Client: This site on Helicobacter D,D-heptose 1,7-bisphosphate phosphatase mixes acidic and basic side chains with small hydrophobic patches, mostly on loops and helices. How can an antibody Fv cover the patches while accommodating the charges?

The target: MKCAFFDRDGVINKDLGYVYRIEDFVFCDGLFELLQTLKAQDYLLLVITNQSGIARGLYTESHLHTLHTYMQQCLQDKLGFNFDRIYFCPHAPEAHCECRKPNIGMIKQACKDFEIDLSRSFFVGDKITDMQCAQNANINEKFFLSNTNLADNSLKNVQNITTLRQLHSIIKAHQTQS

The starting Fv: VH: QVQLLESGAELARPGASVKLSCKASGYTYDDYEAQWVRQRPGQGLEWIGAIEARVRFTRYSQKFKGKATLTADTSSSTASMQLSSLASEDSAVYYCARQDEFQTYWGQGTSVTVSS VL: DIQMTQSPSSLSASLGGKVTITCKANQDISKYLAWYQHKPGKGPRLLIYYASKLESGISSRFSGSGSGRDYSFSISNLEPEDAATYYCLQSLGLSYTFGGGTKLEIK

Predicted structure:
């Protein structure tokens, strides 16, 4: 099955830095419409997020689970569905853990949990490490959500978008390929 | 590859403030952490603090809270530290470091001298 | 802030020899511990991170080990350029702490 991989901070919710409290969680504009179209096109919807605040002692896995339960309930109430699974890495960068993006441990776990066709899948993220993770995992399409252009020529098949509504338009056009 | 361009040596009077800067040259990512360390004459290294540039999240050693203020300008790839209420014990060599998911880069050091 | 006790404060050793330096934290730091080399007039140089992982480009003569509160660093087959001051740095949580340093002289 084809999959849409989402970074959380800066893509699903506004990136206020170490967002773990429900009162700080604000959905990004255009997310709901994008998710409706992806669901209608039979995409598996997965979240792939680095959460170094846990290693830093700013919050616990329990706080994160509470926040993600809130997110999933909001999506269920608004859309009638939510993300199929949420993957996170609790480690700080200096641990160089296999789960932390740009390493692909979370993607590998997703591929064990679901039968994913990475050649028909995409990754949307707002950091270069998201694009590198997608490339390292052989995910075909990469969307860089940023007001600045990506300057790393080693990354292939990356489209720069500035809004989720722009991605939504691109995904609608995918229907002409099947 | 990446080089850190540090601001020049500072000579200051007690009670003054100085601002040290650290700019990465070449191609850099905006998702990095800048760290600051000092060494007083005849003393060991002291960790001052760090800033995550993109979200401007700061962390400080307890000793340097109120003394150091860290900022970052991602558009110019520059991290800065302001030292306030300078005293003679603040005379030291100050180092910046820049860490991303791949590498850590250290500056050569910036001298600050506080004299009456 | 987490306190780090580094020992010894100074060492003198012969070329080709081996030295060991230790750091002890006042709490479990879960291998968030690095070892740095510092020479006058130069920036610090990272040698070992996450207690035992060798930084890219660093000689395998340098090694680190430990867990919990207790960490060790060794240099084997000492060379003249190893004369420097060495520091551990804990990086658990929000505030980092250097050890007091170990000045190594080569005779």
């Amino acid at each position: 099955m084809k999959c849409a991989f989402f970074d959380r901070d800066g893509v699903i919710n506004k990136d206020l830095g170490y967002v773990y409290r429900i009162e700080d969680f604000v959905f990004c504009d255009g997310l709901f419409e994008l998710l409706q179209t992806l669901k209608a096109q039979d995409y598996l919807l997965l979240v792939i997020t680095n959460q170094s605040g846990i290693a830093r002692g700013l919050y616990t896995e329990s706080h994160l689970h509470t926040l993600h339960t809130y997110m999933q309930q909001c999506l269920q109430d608004k859309l009638g569905f939510n993300f199929d699974r949420i993957y996170f890495c609790p480690h700080a960068p200096e641990a160089h853990c296999e789960c932390r993006k740009p390493n692909i441990g979370m993607i590998k776990q997703a591929c064990k949990d679901f039968e994913i066709d990475l050649s028909r899948s995409f990754f949307v993220g707002d950091k270069i490490t998201d694009m590198q993770c997608a490339q390292n995992a052989n995910i075909n399409e990469k969307f860089f959500l940023s007001n600045t252009n990506l300057a790393d020529n080693s990354l292939k098949n990356v489209q720069n978008i500035t809004t989720l509504r722009q991605l939504h338009s691109i995904i609608k056009a995918h229907q002409t390929q099947s | 590859q990446v080089q850190l361009l540090e601001s020049g040596a500072e000579l200051a009077r007690p009670g003054a403030s100085v601002k040290l800067s650290c700019k990465a040259s070449g191609y850099t990512y905006d998702d990095y952490e800048a760290q600051w360390v000092r060494q007083r004459p005849g003393q060991g290294l002291e960790w001052i603090g760090a800033i995550e540039a993109r979200v401007r999240f700061t962390r400080y050693s307890q000793k340097f809270k109120g003394k150091a203020t860290l900022t970052a300008d991602t558009s110019s790839s520059t991290a800065s530290m302001q030292l306030s209420s300078l005293a003679s014990e603040d005379s030291a060599v100050y180092y910046c470091a820049r860490q991303d998911e791949f590498q850590t880069y250290w500056g050569q050091g910036t001298s600050v001298t506080v004299s009456s | 802030d987490i306190q780090m006790t580094q020992s010894p404060s100074s060492l003198s050793a012969s070329l080709g020899g081996k030295v060991t330096i230790t750091c002890k934290a006042n709490q479990d730091i879960s291998k968030y511990l690095a070892w740095y080399q510092h020479k006058p007039g130069k920036g610090p140089r990272l040698l070992i991170y996450y207690a035992s992982k060798l930084e890219s480009g660093i000689s395998s003569r340098f090694s680190g080990s430990g867990s919990g509160r207790d960490y060790s660093f060794s240099i084997s087959n000492l060379e003249p350029e190893d004369a420097a001051t060495y520091y551990c740095l804990q990086s658990l949580g929000l505030s980092y702490t250097f050890g007091g340093g170990t000045k190594l002289e080569i005779k």

Consultant: We can compare each variant with the reference, the best design so far. Structures and outcomes alike are computed, not measured: each binding change reflects how a structure prediction model judges that variant's interface. HC and LC mark the binder's heavy and light chains, each numbered sequentially; other residues belong to the target.

Client: Take HC E to D at position 101, with LC E to Q at position 55. HC E101 packs against P93 and T129 and forms a salt bridge with R100, while LC E55 has no lasting contact.

Consultant: The pair is expected to help and becomes the reference. HC D101 keeps R100 and T129, leaves P93, and hydrogen-bonds to H96 through backbone. LC Q55 stays clear of the target. The shorter acid may fit better, but neither change can be credited separately.

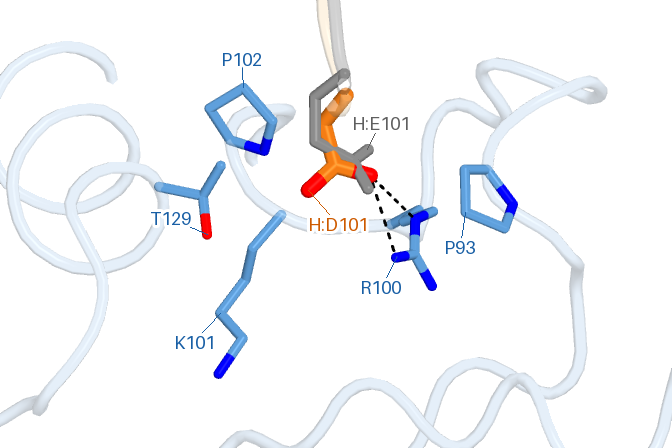
HC E to D at position 101 near P93, R100 and T129, with the old side chain gray, the new one orange and target residues blue. The close-ups each come from a single predicted structure, whose polar contacts are dashed; some don't hold up in repeat predictions, and the text doesn't count them.

Client: What about HC R to P at position 59, with LC Y to I at position 49? HC R59 sits near the similarly charged R56, and LC Y49 rests on H96.

Consultant: Together they are expected to hurt badly, leaving no reliable pose. Proline could distort the backbone and isoleucine could fit H96 poorly, but the blame cannot be divided.

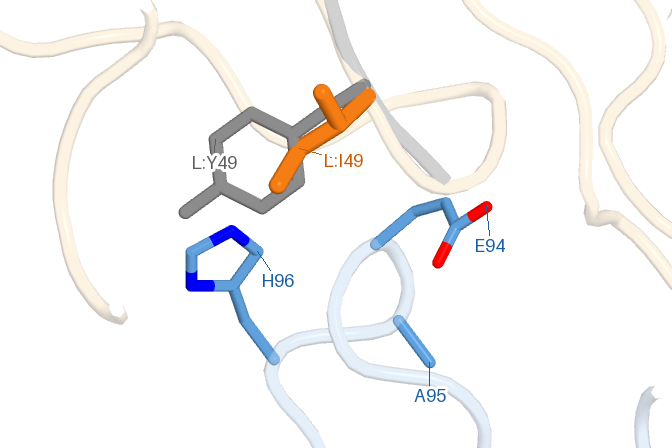
LC Y to I at position 49, overlaid on the earlier pose near E94, A95 and H96.

Client: And LC Y to Q at position 49 alone, replacing that framework ring against H96?

Consultant: This is expected to help, and it carries forward. LC Q49 packs against E94 and hydrogen-bonds to H96. An amide can both donate and accept hydrogen bonds, which plausibly suits this polar edge.

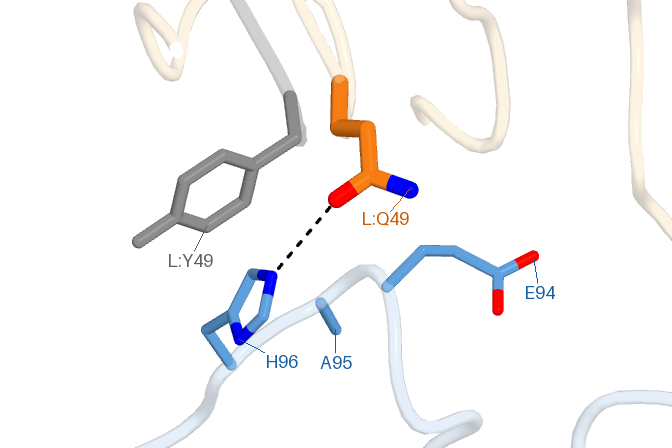
LC Y to Q at position 49 beside E94, A95 and H96.

Client: Consider HC D to N at position 31, with HC D to R at position 101. The first acid pairs with K127; the second pairs with R100 and touches T129.

Consultant: The combination is expected to hurt greatly, and the model finds no convincing placement. Both salt-bridging acids disappear and an arginine would face R100, so lost charge complementarity is a likely cause.

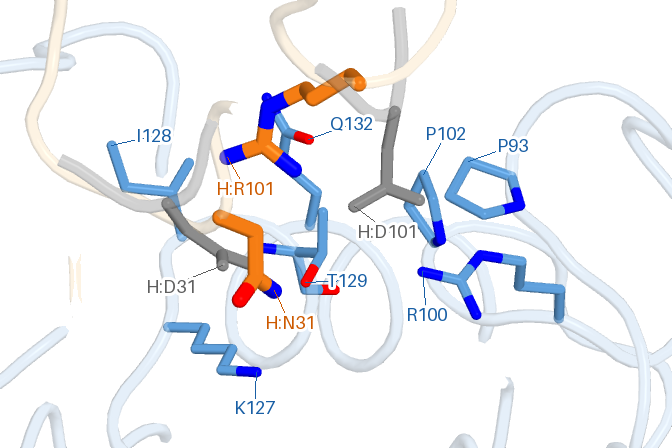
HC D to N at position 31 and D to R at position 101, overlaid on the earlier pose near R100, K127 and T129.

Client: Suppose we make HC D to E at position 31, lengthening the acid that meets K127.

Consultant: That is expected to hurt. HC E31 holds no lasting contact. Hydrogen bonds appear instead from HC D30 to the I128 backbone and from HC Y32 to S52 and R56, suggesting a shifted fit. Reach seems to matter as well as charge.

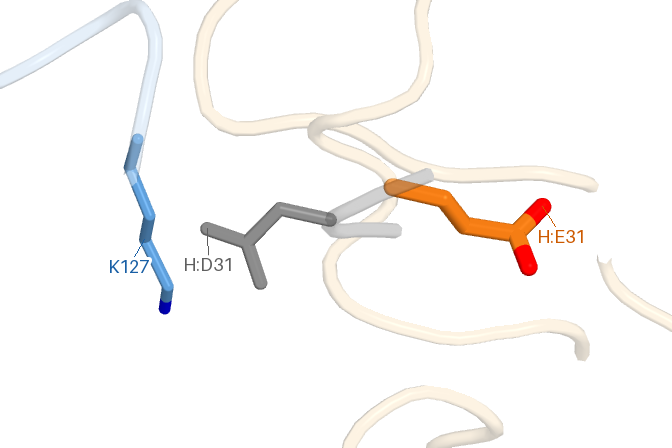
HC D to E at position 31 with K127.

Client: How about LC Y to F at position 50, with LC L to D at position 92? LC Y50 lies against A95, and LC L92 only grazes A55.

Consultant: This variant is expected to make little difference, so the reference stands. LC F50 still covers A95, and LC D92 just brushes A55. The hydroxyl at position 50 looks dispensable, though the two changes could offset each other.

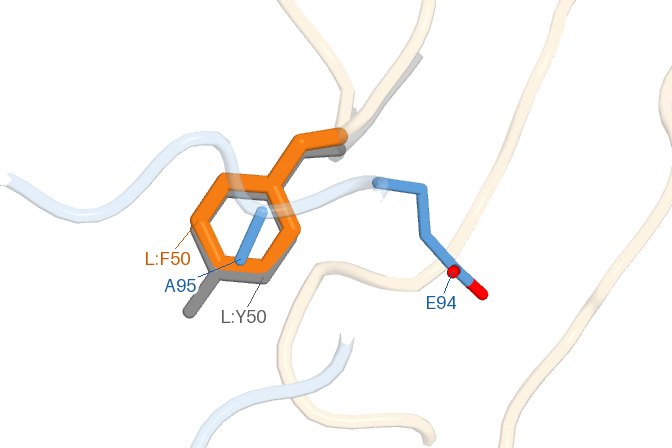
LC Y to F at position 50 beside E94 and A95.

Client: What does LC Y to D at position 50 do, at that same contact with A95?

Consultant: It is expected to hurt severely, with no dependable pose. Aspartate offers little surface for alanine's methyl group and brings negative charge toward E94, both plausible costs.

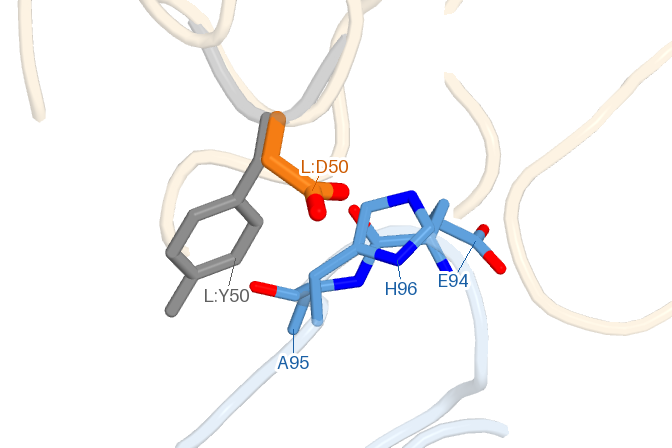
LC Y to D at position 50, overlaid on the earlier pose near E94, A95 and H96.

Client: Take HC Y to F at position 29, where the tyrosine packs against I128.

Consultant: Small as it is, the change is expected to hurt a great deal, and the pose becomes uncertain. Phenylalanine should still suit isoleucine, so that contact does not explain it. The hydroxyl presumably has a role of its own.

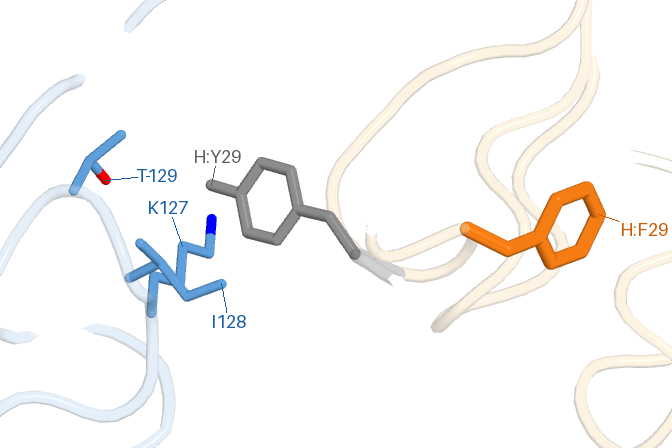
HC Y to F at position 29, overlaid on the earlier pose near K127, I128 and T129.

Client: And LC S to Y at position 91? The serine hydrogen-bonds to E94.

Consultant: This is expected to hurt heavily, and no trustworthy complex emerges. Tyrosine also has a hydroxyl, but carries it on a large ring that probably crowds the space beside E94.

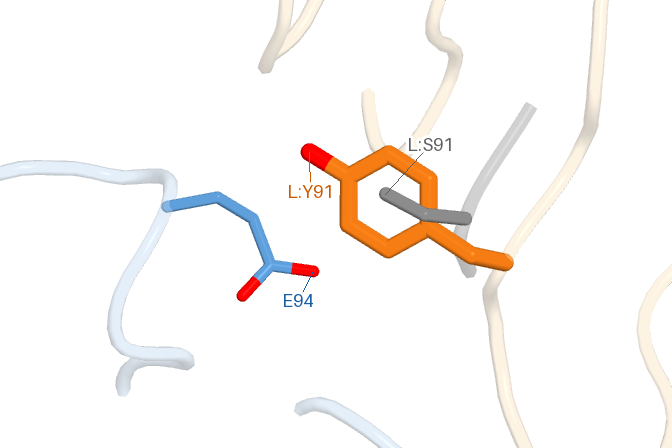
LC S to Y at position 91 with E94.

Client: What about HC E to K at position 33, which has no persistent target contact?

Consultant: The charge reversal is expected to hurt substantially. HC K33 lands near R56, and LC K53 loses its hydrogen bond to the A95 backbone. Repulsion from R56 may disturb the wider interface.

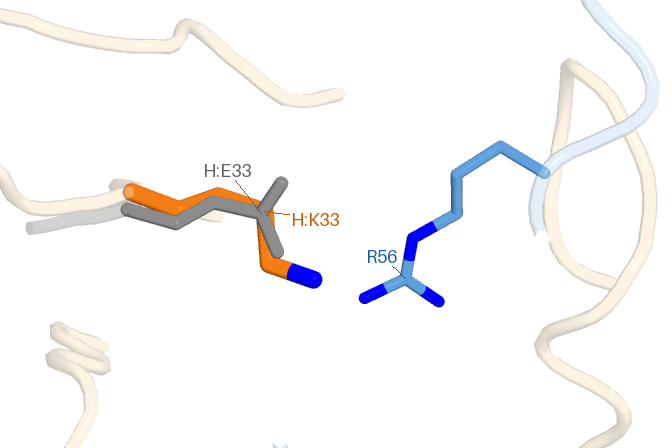
HC E to K at position 33 with R56.

Client: Consider HC E to Q at position 33, with HC D to W at position 101. The first lacks a stable contact; the second meets R100 and T129.

Consultant: They are expected to hurt sharply, leaving the binder without a credible placement. Tryptophan adds bulk and cannot form the R100 salt bridge, which may be enough, but neutralizing HC E33 could contribute.

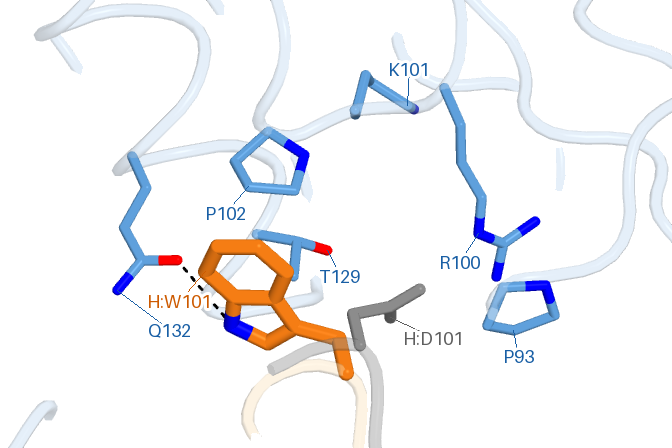
HC D to W at position 101 near P93, R100, T129 and Q132.

Client: How does LC Y to A at position 32 fare? The tyrosine touches A55, A92 and E94, and hydrogen-bonds to the A92 backbone.

Consultant: It is expected to hurt badly, and the model cannot settle on a pose. A methyl group can neither span that patch nor supply the hydrogen bond, so both losses may count.

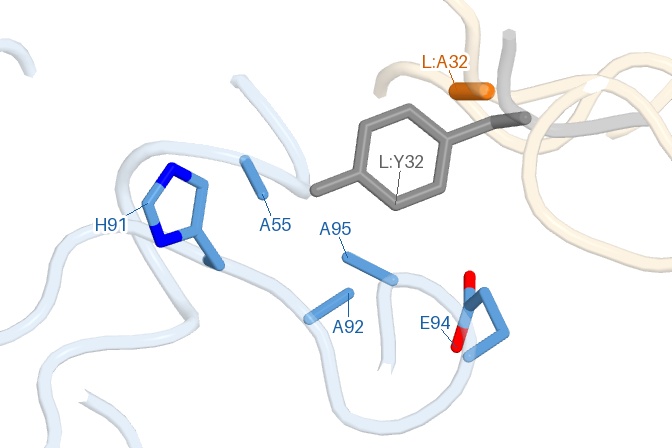
LC Y to A at position 32 near A55, A92 and E94.

Client: Suppose we make HC D to S at position 31, at the salt bridge with K127.

Consultant: That is expected to hurt greatly, with no reliable pose. Serine is short and neutral. Taken with the glutamate result, this suggests that the position needs both aspartate's charge and its length.

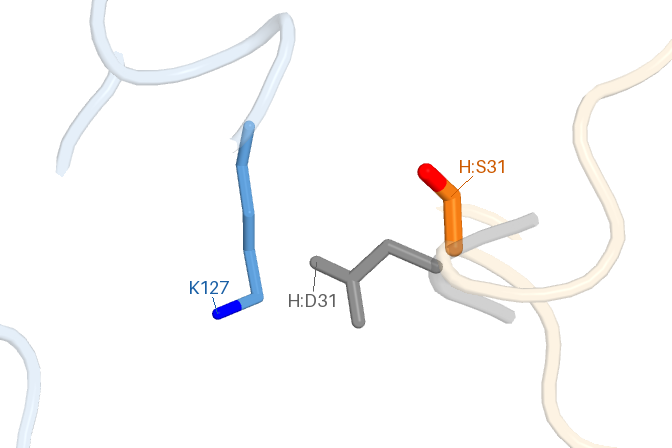
HC D to S at position 31 with K127.

Client: And LC Y to F at position 96? In the reference, the tyrosine hydrogen-bonds to R56.

Consultant: This is expected to help, giving a new reference. LC F96 packs against R56, and LC Q49 gains packing on H96. LC S91 trades its hydrogen bond with E94 for packing, while HC E33 comes near the like-charged E94. A plain ring may sit better against arginine's flat group, although the surrounding shifts make the cause uncertain.

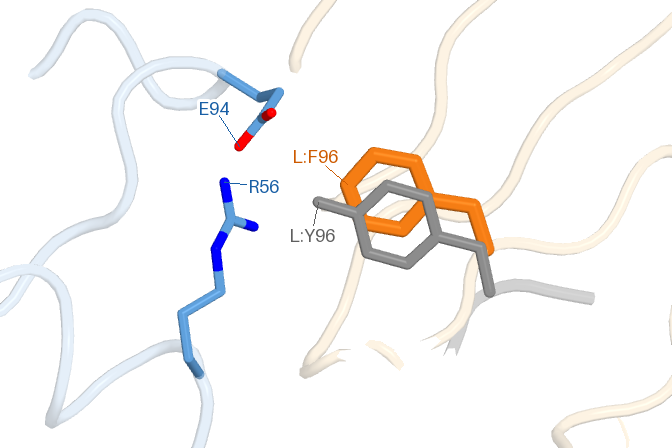
LC Y to F at position 96 beside R56 and E94.

Client: Take HC R to K at position 54. The arginine forms a salt bridge with D126, hydrogen-bonds to its backbone and leans on K127.

Consultant: The swap is expected to hurt. HC K54 keeps both links to D126 but loses the K127 packing, and HC F102 loses contact with I128. Arginine's broader tip probably provides a fit that charge alone cannot.

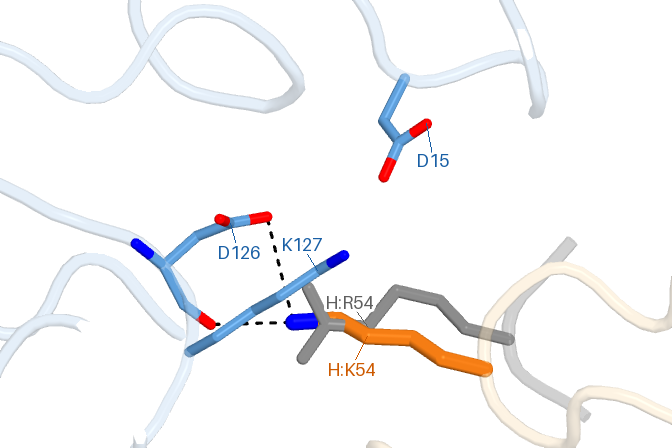
HC R to K at position 54 near D15, D126 and K127.

Client: What about LC Y to Q at position 50, replacing the ring on A95?

Consultant: It is expected to hurt, although LC Q50 still touches A95. The series suggests that an aromatic ring covers this spot best, a neutral amide less well, and a short acid poorly.

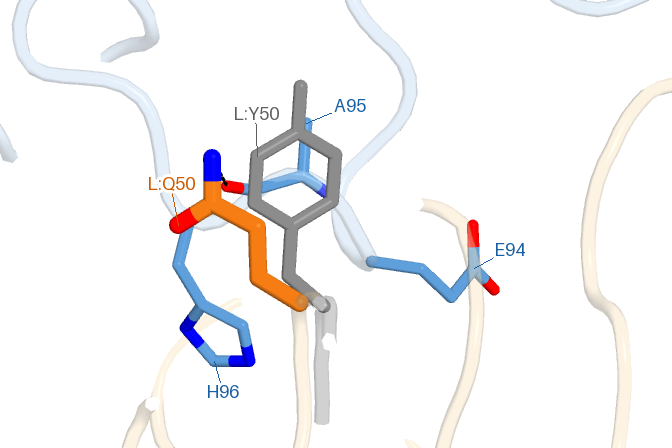
LC Y to Q at position 50 near E94, A95 and H96.

Client: Which design comes out best overall?

Consultant: The one with HC E to D at position 101, and LC E to Q at position 55, Y to Q at position 49 and Y to F at position 96. Its modelled interface is confident, and it is predicted to bind far better than the start.

Its sequence: VH: QVQLLESGAELARPGASVKLSCKASGYTYDDYEAQWVRQRPGQGLEWIGAIEARVRFTRYSQKFKGKATLTADTSSSTASMQLSSLASEDSAVYYCARQDDFQTYWGQGTSVTVSS VL: DIQMTQSPSSLSASLGGKVTITCKANQDISKYLAWYQHKPGKGPRLLIQYASKLQSGISSRFSGSGSGRDYSFSISNLEPEDAATYYCLQSLGLSFTFGGGTKLEIK

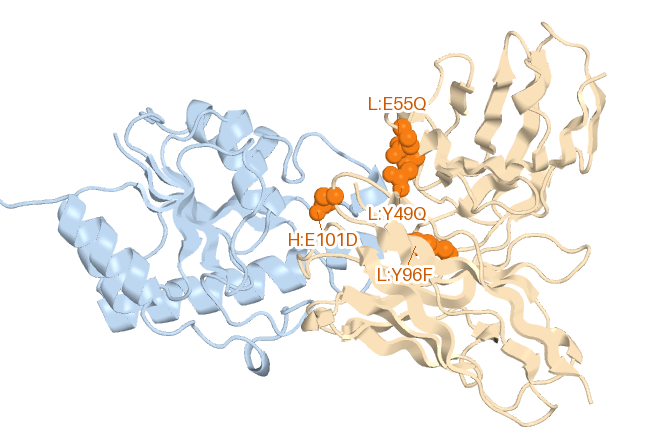
The whole final complex, with the target pale blue, the binder pale orange and side chains that differ from the start as orange spheres.

Client: So what does this target want from a binder?

Consultant: The predictions favor short acids at HC 31 by K127 and HC 101 by R100, and arginine at HC 54 against D126. They favor tyrosine at HC 29, which in the final model packs on I128, F144 and L150 and hydrogen-bonds to the A151 backbone, perhaps explaining why phenylalanine falls short. HC F57 on Y18 and L58, and HC F102 around T129, also carry the interface but go untested.

On the light chain, they favor tyrosine at LC 32 by A92, an amide at LC 49 by H96, a ring at LC 50 over A95, a small residue at LC 91 by E94, and phenylalanine at LC 96 against R56. They disfavor lysine at HC 33, bulk at LC 91, and removing the rings at LC 32 or LC 50. Even conservative swaps need care, because length, shape or a single hydroxyl can shift the predicted fit.